# Substitutions at an antibody interface with glutaredoxin

Target, a bacterial glutaredoxin: MRTSTPHHLALYYFDSCPYCQRVLVLLPKWKTHVELRDILAHENYAQELIDQGGIDQVPCLRITLENGAVQWLYESLDIIDYLEGLEEQARVSA

Starting antibody Fv, numbered sequentially along each chain: VH: QVQLQQSGTELMRPGASVKISCKAFGYTSKFQRINWMKQRPGQGLDWIGYIYLYRGRATNNRKFKGKATLTVDRSSSTAYMELSSLTSEDSAVYYCARLNFGLFAFDYWGQGTLVTVSA VL: DIVLTQSPTYLAVSLGQRATISCRASESLGLGEYEYLHWYQQKPGQPPKLLIYRASNLASGIPARFSGSGSRTDFTLTINPVETDDVATYYCQQNVETPATFGSGTKLEIK

Here is the predicted structure of the unmutated complex.
């Protein structure tokens, strides 16, 4: 059984952040759903990022896999590579 | 209202270290970045780095690595910058400024701290 | 590091006229939807004061006679009309990437 396909994706960000903007402008181009968690609008998201992710840096993608494992992916280019990989996987499977 | 209050003028000898402070008032969020800038007399501004007030994670300009150490006291909302191994090149006004995350710009600045290193 | 080149270094303008200050970046300052170029005013003995953020947005409390324009590598601060209170040094600054960097400044004088 393969469990690499994510069950849920959440992006921790704030709008003015340059590296967040790099990710945000690409999201509408993709079919993969990513929940947006604005850390300036919601203090609990900022706290989650710090306490559970371990680094107070944005952007960060919280990846929940089908098996329940949670991954915290930092760095905008790595996040983009991951999401592009999901889009390619979806195209091949369709 | 957001305010940044810096410590007073420092008169130092070469080879010493100095620690200057920047106390933040009016902040309501844990996600706050305090930036530090250096300005030598009659010259432009150099960015030293920033530090997060909550976790104390710092990012330094490589130009100042080993020269400037950024720390925080979260309980007092105070950022500190320590300058080590002082030389005349370190004589400058040092500013702290908050990054306004809505603007992504430095909207409030401390009044500046003059550090003078005697020859 | 991104270099910001300001011109002119010194600018003398008659009261009531337009002042134009240029900032050119060694690399594009655009990322996503925004241009990460900011303008500050500094008077002797004072910290810098934010005038314009992200190229063209007027900061709170700044008179509308200040405006900013430009994109990518070429940016302009315009003061129109110039008033006596505008005698100061003006800096552009980028933070699209670390280290944040400042232009060398433009001193505005009334002639």
């Amino acid at each position: 059984m393969r469990t690499s396909t994510p069950h849920h994706l959440a992006l921790y960000y704030f709008d003015s952040c340059p590296y967040c903007q790099r990710v945000l402008v690409l999201l509408p181009k993709w079919k993969t759903h990513v929940e947006l968690r604005d850390i300036l609008a919601h203090e609990n998201y900022a706290q989650e990022l710090i306490d559970q992710g371990g680094i107070d840096q944005v952007p960060c993608l919280r990846i929940t896999l089908e098996n329940g494992a949670v991954q915290w992916l930092y760095e905008s280019l790595d996040i983009i590579d991951y999401l592009e990989g999901l889009e390619e996987q979806a195209r091949v499977s369709a | 209202q957001v305010q940044l209050q810096q410590s007073g003028t420092e008169l130092m000898r070469p080879g010493a270290s100095v620690k200057i402070s920047c106390k933040a008032f009016g902040y309501t969020s844990k996600f706050q970045r305090i930036n530090w800038m250096k300005q030598r007399p009659g010259q432009g501004l150099d960015w030293i780095g920033y530090i997060y007030l909550y976790r104390g994670r710092a990012t330094n300009n490589r130009k100042f690595k080993g020269k400037a150490t950024l720390t925080v006291d979260r309980s007092s909302s105070t950022a500190y910058m320590e300058l080590s191994s002082l030389t005349s090149e370190d004589s400058a006004v040092y500013y702290c400024a908050r990054l306004n995350f809505g603007l992504f710009a430095f909207d409030y600045w401390g009044q500046g701290t003059l550090v003078t290193v005697s020859a | 590091d991104i270099v910001l080149t300001q011109s002119p270094t010194y600018l003398a303008v008659s009261l009531g006229q337009r002042a134009t200050i240029s900032c050119r970046a060694s690399e594009s300052l655009g990322l996503g939807e925004y241009e990460y170029l900011h303008w500050y005013q500094q008077k002797p003995g004072q910290p810098p004061k934010l005038l314009i953020y992200r190229a063209s947005n007027l900061a709170s409390g700044i008179p509308a006679r200040f405006s900013g324009s430009g994109s990518r590598t070429d940016f302009t601060l315009t003061i129109n009309p110039v008033e006596t209170d505008d005698v100061a040094t003006y800096y552009c600054q980028q933070n699209v990437e670390t280290p944040a960097t400042f232009g060398s400044g433009t001193k505005l004088e009334i002639k």

All structures and binding effects are computational predictions, not measurements.

## The light-chain loop at target Pro18 and the heavy-chain loop at target Asp56

Light-chain Leu31Pro and Tyr36Glu replace a leucine lying against target Pro18 and Arg22 and a tyrosine that contacts target Pro18 and hydrogen-bonds to the Ser16 backbone. Compared with the baseline, initially the starting design, the variant shows a large loss of predicted affinity. It cannot be placed reliably on the target, so its contacts offer no explanation.

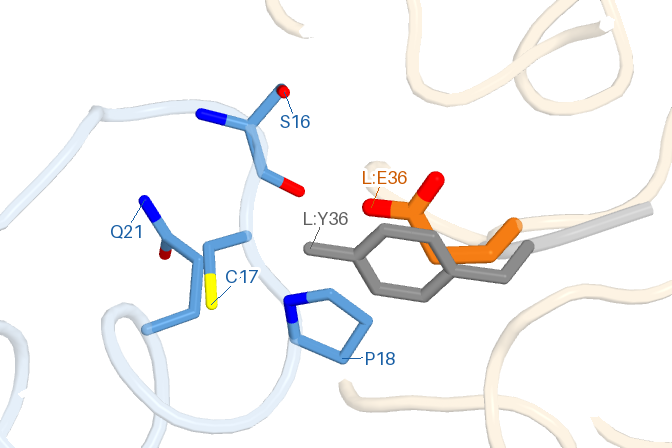
Light-chain Tyr36Glu is overlaid on the baseline pose, with the old side chain gray, the new one orange, and target Ser16, Cys17, Pro18 and Gln21 blue. Dashes in these pictures mark polar contacts in a single prediction; the text goes by what most predictions agree on, which may be fewer bonds.

Heavy-chain Tyr52Phe and Arg55Pro alter two residues touching target Asp56; the arginine also reaches target Ile50 and hydrogen-bonds to the Gly54 backbone. Set against the baseline, this variant is predicted to bind about equally and is not kept. Both new residues contact only Asp56, suggesting that the tyrosine hydroxyl and the arginine's reach are dispensable.

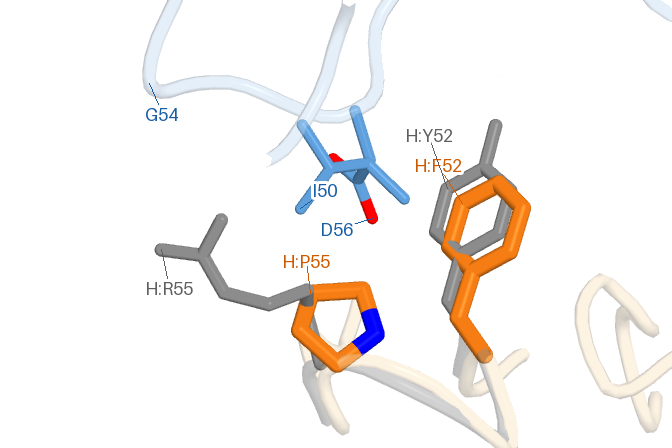
Heavy-chain Arg55Pro and Tyr52Phe are shown with target Ile50, Gly54 and Asp56.

## The surface around target Ser16 and its flanking helices

Heavy-chain Phe104Ala removes a ring covering target Phe14, Ser16, Cys17 and Pro18, while light-chain Glu33Trp changes a contact with target Gln21. The result is a far looser predicted binder than the baseline. Tryptophan keeps a backbone hydrogen bond to Gln21, but alanine only grazes Ser16, making lost ring packing the likelier cause.

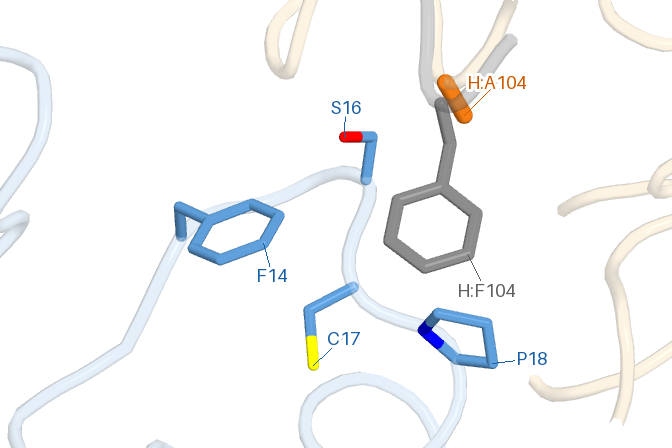
Heavy-chain Phe104Ala is shown with target Phe14, Ser16, Cys17 and Pro18.

Heavy-chain Phe104Val replaces the same ring, alongside heavy-chain Arg55Ser near target Asp56 and light-chain Tyr34Leu, whose tyrosine hydrogen-bonds to target Asp15. With these in place, the binder is predicted to underperform the baseline. Serine hydrogen-bonds to Asp56, but valine reaches only target Ser16 and leucine loses Asp15. Either loss could contribute.

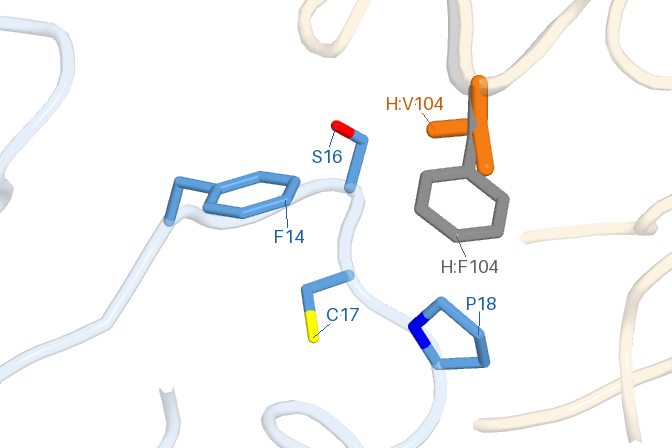
Heavy-chain Phe104Val appears beside target Phe14, Ser16, Cys17 and Pro18.

Heavy-chain Arg57Lys and Phe101Val change, respectively, a salt-bridge partner of target Asp56 and a ring against target Phe14 and Leu40. The variant ranks about level with the baseline for predicted binding and is not adopted. Lysine pairs with target Glu75 instead, while valine preserves both nonpolar contacts and a backbone hydrogen bond to target Ser16. Heavy-chain position 101 apparently needs no ring.

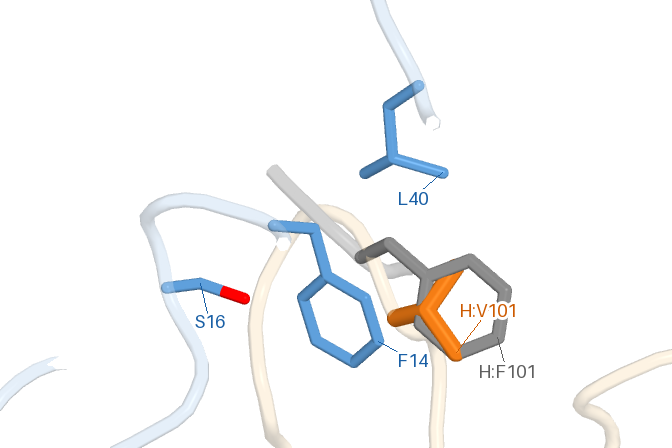
Heavy-chain Phe101Val is shown with target Phe14, Ser16 and Leu40.

Heavy-chain Leu103Tyr and light-chain Tyr36Pro replace a leucine that brushes target Ser16 and the tyrosine bonded to its backbone. Predicted affinity falls far below the baseline. No dependable binding arrangement emerges; proline cannot supply the tyrosine's hydrogen bond, but either substitution could be responsible.

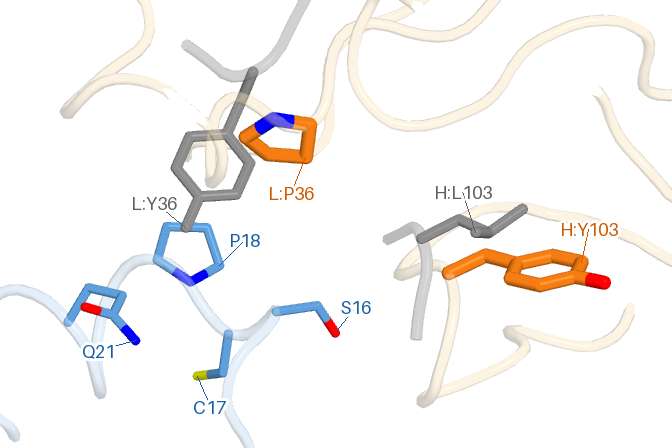
Light-chain Tyr36Pro and heavy-chain Leu103Tyr appear with target Ser16, Cys17, Pro18 and Gln21.

Heavy-chain Lys30His changes a hydrogen-bond partner of target Gln47, while light-chain Leu31Ile and Tyr34Asp change residues contacting target Pro18 and Asp15, respectively. This variant is predicted to be a much weaker binder than the baseline. Histidine and isoleucine keep their partners and add others, but aspartate only skims target Gln21. Losing the tyrosine's contacts and placing negative charge near Asp15 plausibly outweigh those gains.

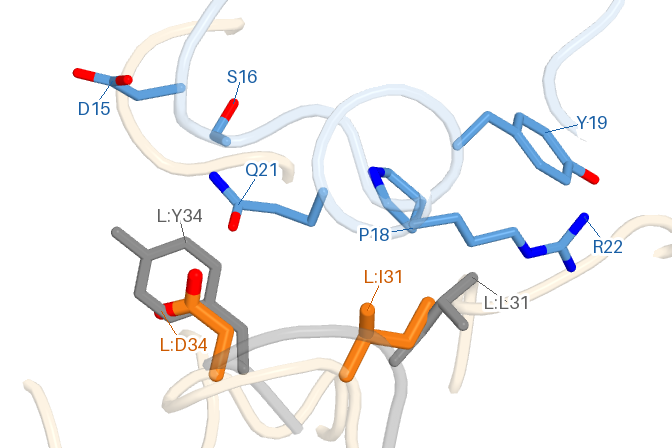
Light-chain Leu31Ile and Tyr34Asp are shown with target Asp15, Ser16, Pro18, Gln21 and Arg22.

Heavy-chain Lys30Pro and Phe31Val replace that lysine and a ring touching target Phe14, Ile39 and Asp56; light-chain Gly32Val adds a side chain near target Val25. The resulting binder is modelled as looser than the baseline. The light-chain valine meets Val25 and the heavy-chain valine meets target Ile50 and Asp56, but proline makes only glancing contacts. Heavy-chain Arg57 also trades target Asp56 for Glu75, so the cost may be spread across several positions.

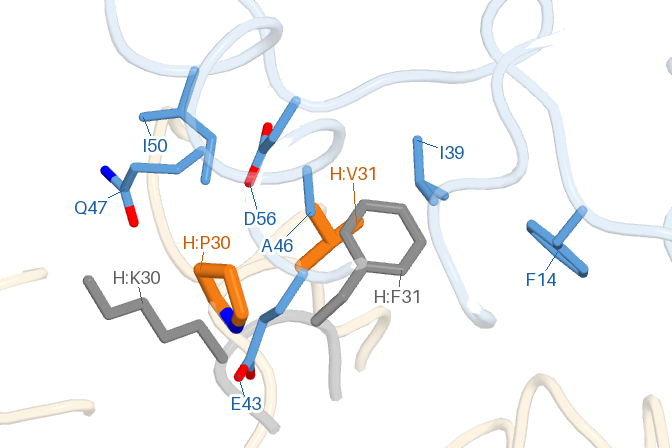
Heavy-chain Phe31Val and Lys30Pro appear with target Phe14, Ile39, Gln47, Ile50 and Asp56.

Heavy-chain Arg55Gln and Phe104Leu alter the arginine bonded to target Gly54 and the ring over target Cys17, while light-chain Thr98Leu changes a marginal contact with target Tyr19. With these in place, the binder is expected to underperform the baseline by a wide margin. A backbone hydrogen bond to Tyr19 forms, but the Gly54 and Cys17 contacts disappear. Leucine may be a poor stand-in for the flat ring, although its effect is not isolated.

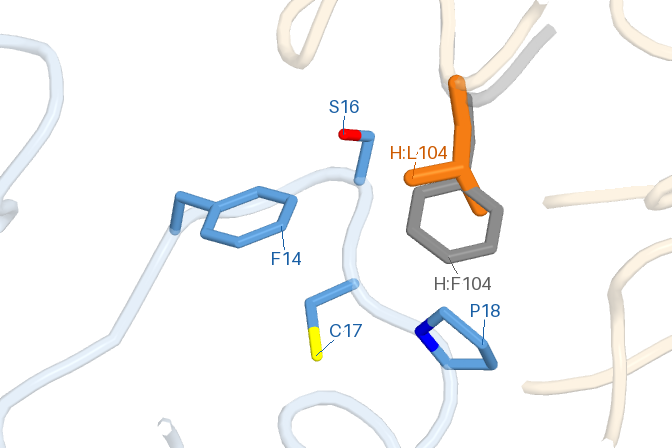
Heavy-chain Phe104Leu is shown with target Phe14, Ser16, Cys17 and Pro18.

Light-chain Leu31Tyr and Tyr36Leu exchange the side chains of two residues contacting target Pro18. Benchmarked against the baseline, the variant ranks far lower for predicted binding. Its position on the target is uncertain, leaving only the inference that the original arrangement matters more than overall composition.

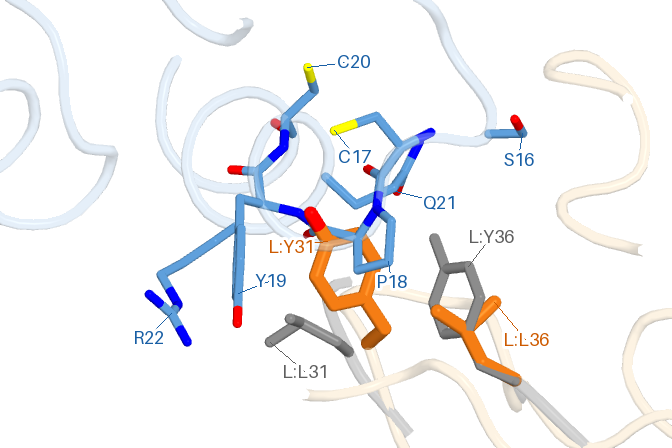
Light-chain Leu31Tyr and Tyr36Leu are overlaid on the baseline pose beside target Ser16 through Arg22.

Heavy-chain Lys30Leu and Phe101Leu replace the lysine bonded to target Gln47 and the ring against target Phe14 and Leu40; light-chain Val96Phe enlarges a residue skirting target Pro18 and Tyr19. The variant shows a gain in predicted affinity over the baseline, and all three substitutions carry forward. Heavy-chain Leu30 lies along target Ala46, Gln47 and Ile50, heavy-chain Leu101 preserves the existing contacts, and light-chain Phe96 stays peripheral. Nonpolar packing against the helix is a plausible source of the gain, though no substitution can be credited alone.

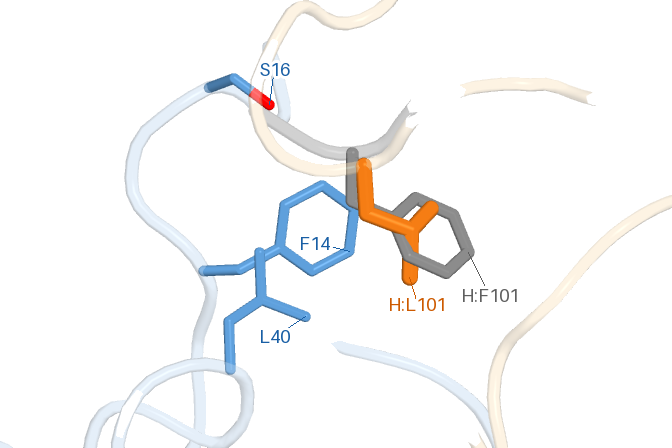
Heavy-chain Phe101Leu appears with target Phe14, Ser16 and Leu40.

Heavy-chain Phe104Met and light-chain Tyr34Ser replace the ring over target Cys17 and the tyrosine contacting target Asp15 and Gln21. Set against the new baseline, this is a much weaker predicted binder. Methionine retains target Phe14, Ser16 and Pro18 but misses Cys17, and serine makes no lasting contact. Both positions may depend on aromatic bulk.

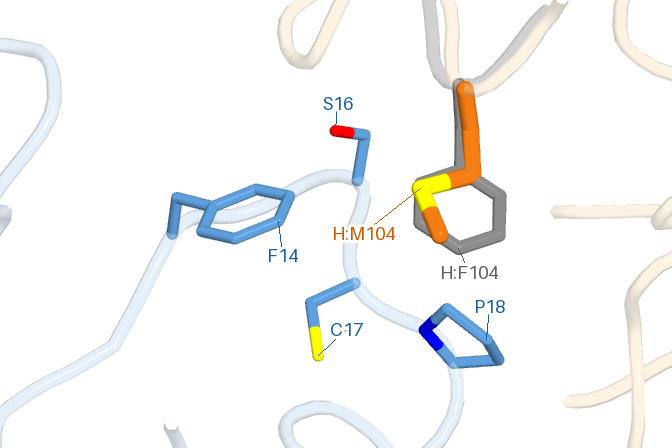
Heavy-chain Phe104Met is shown with target Phe14, Ser16, Cys17 and Pro18.

## Heavy-chain contacts from target Glu43 to Val58 and the light-chain edge

Heavy-chain Tyr52Met changes a contact with target Asp56, and light-chain Phe96Val restores the original residue where the ring brushes target Pro18, Tyr19 and Arg22. The result is a tighter predicted binder and becomes the baseline. Methionine still touches Asp56 and valine remains peripheral. Elsewhere, light-chain Leu31 regains target Pro18, and light-chain Glu33 recovers its backbone hydrogen bond to target Gln21. Better seating of that loop may help, but the two substitutions' contributions are not separated.

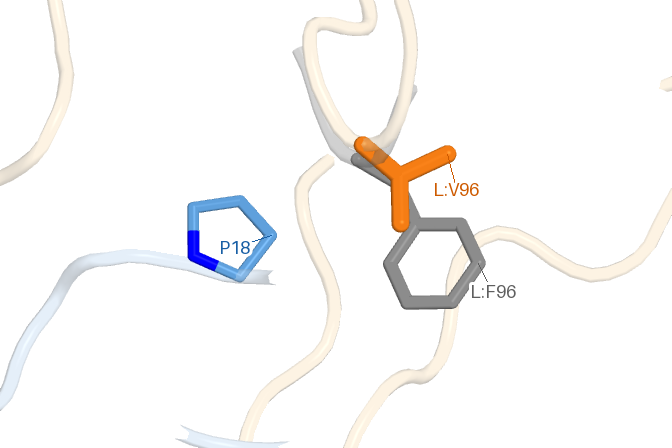
Light-chain Phe96Val appears beside target Pro18.

Heavy-chain Arg55Tyr and Arg57Gly replace both arginines at target Asp56, while light-chain Gly32Tyr adds bulk near target Gln21 and Val25. With these in place, the binder is predicted to fall far short of the baseline. Heavy-chain Tyr55 keeps the earlier packing and bonds to the target Gly54 backbone, and light-chain Tyr32 meets target Gln21, Leu24 and Val25. Glycine, however, loses the salt bridge and hydrogen bond to Asp56. Since lysine is tolerated there, the missing positive charge may matter.

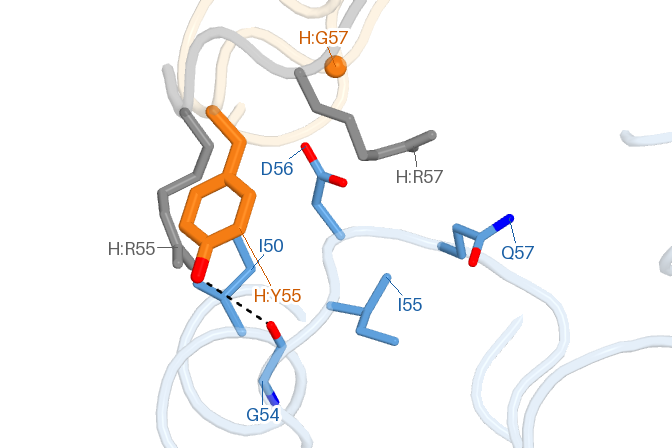
Heavy-chain Arg55Tyr and Arg57Gly are shown with target Ile50 and Gly54 through Gln57.

Heavy-chain Leu30Trp and Arg55Lys alter two residues touching target Ile50, and light-chain Tyr36Glu replaces the tyrosine at target Ser16 and Pro18. The variant ranks far below the baseline for predicted binding. Both heavy-chain residues keep their partners, whereas glutamate loses the hydrogen bond and packing, which points to the light-chain substitution as the likeliest cause.

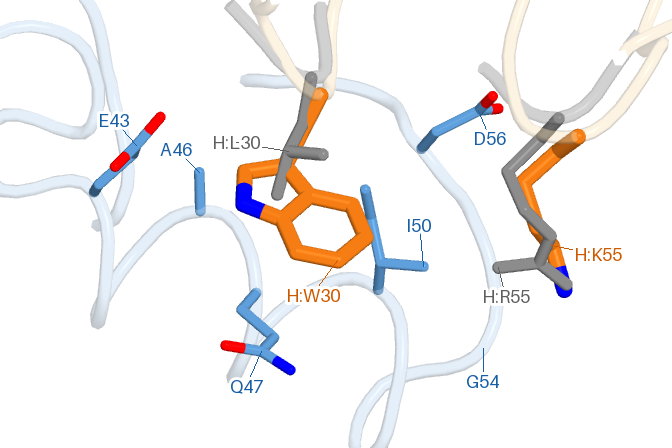
Heavy-chain Leu30Trp and Arg55Lys appear with target Glu43, Ala46, Gln47, Ile50, Gly54 and Asp56.

Heavy-chain Phe31Tyr adds a hydroxyl to a ring now surrounded by target Ile39, Ala46, Leu49, Ile50 and Asp56 through Val58, while heavy-chain Phe104Gly removes the ring over target Cys17. Relative to the baseline, predicted affinity drops sharply. Tyrosine retains only Ala46, glycine scarcely reaches target Ser16, and heavy-chain Leu30 loses most of its helix contacts. The largely nonpolar pocket may reject the hydroxyl, but every other variant lacking heavy-chain Phe104 also loses ground.

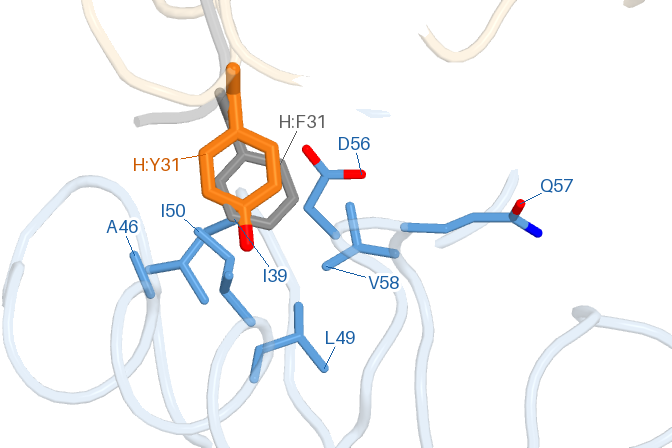
Heavy-chain Phe31Tyr is shown with target Ile39, Ala46, Leu49, Ile50 and Asp56 through Val58.

## The interface as a whole

The best design carries heavy-chain Lys30Leu, Tyr52Met and Phe101Leu with the original light chain, and is predicted to bind far better than the start.

Its sequence: VH: QVQLQQSGTELMRPGASVKISCKAFGYTSLFQRINWMKQRPGQGLDWIGYIMLYRGRATNNRKFKGKATLTVDRSSSTAYMELSSLTSEDSAVYYCARLNLGLFAFDYWGQGTLVTVSA VL: DIVLTQSPTYLAVSLGQRATISCRASESLGLGEYEYLHWYQQKPGQPPKLLIYRASNLASGIPARFSGSGSRTDFTLTINPVETDDVATYYCQQNVETPATFGSGTKLEIK

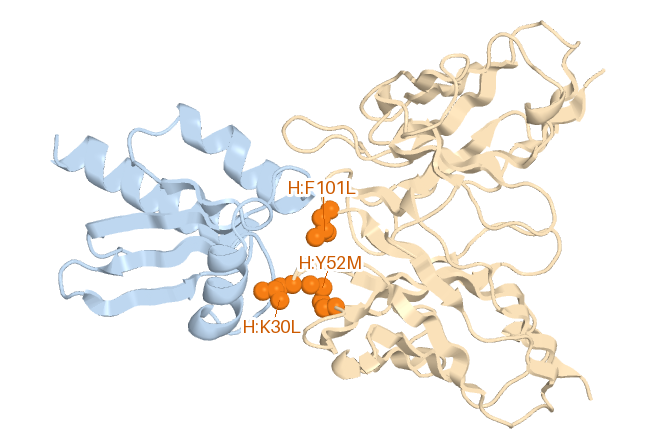
The final complex shows the target in pale blue and the binder in pale orange, with side chains that differ from the start as orange spheres.

Because substitutions always come in groups, preferences at single positions are inferences. Around the target's Phe14 to Pro18 segment, the predictions favor aromatic residues: heavy-chain Phe104 for packing, light-chain Tyr36 for its bond to the target Ser16 backbone, and light-chain Tyr34 for its bond to target Asp15. Leucine suits the neighboring heavy-chain position 101 and light-chain position 31.

Along the target's Glu43 to Val58 stretch, they favor nonpolar heavy-chain Leu30, Phe31 and Met52, with a positive side chain at heavy-chain position 57. Heavy-chain position 55 appears more permissive. The changes to avoid are shrinking the aromatic anchors, replacing either light-chain tyrosine anchor with an acidic residue, and removing the positive side chain at heavy-chain position 57. Added contacts at the rim do not offset those predicted losses.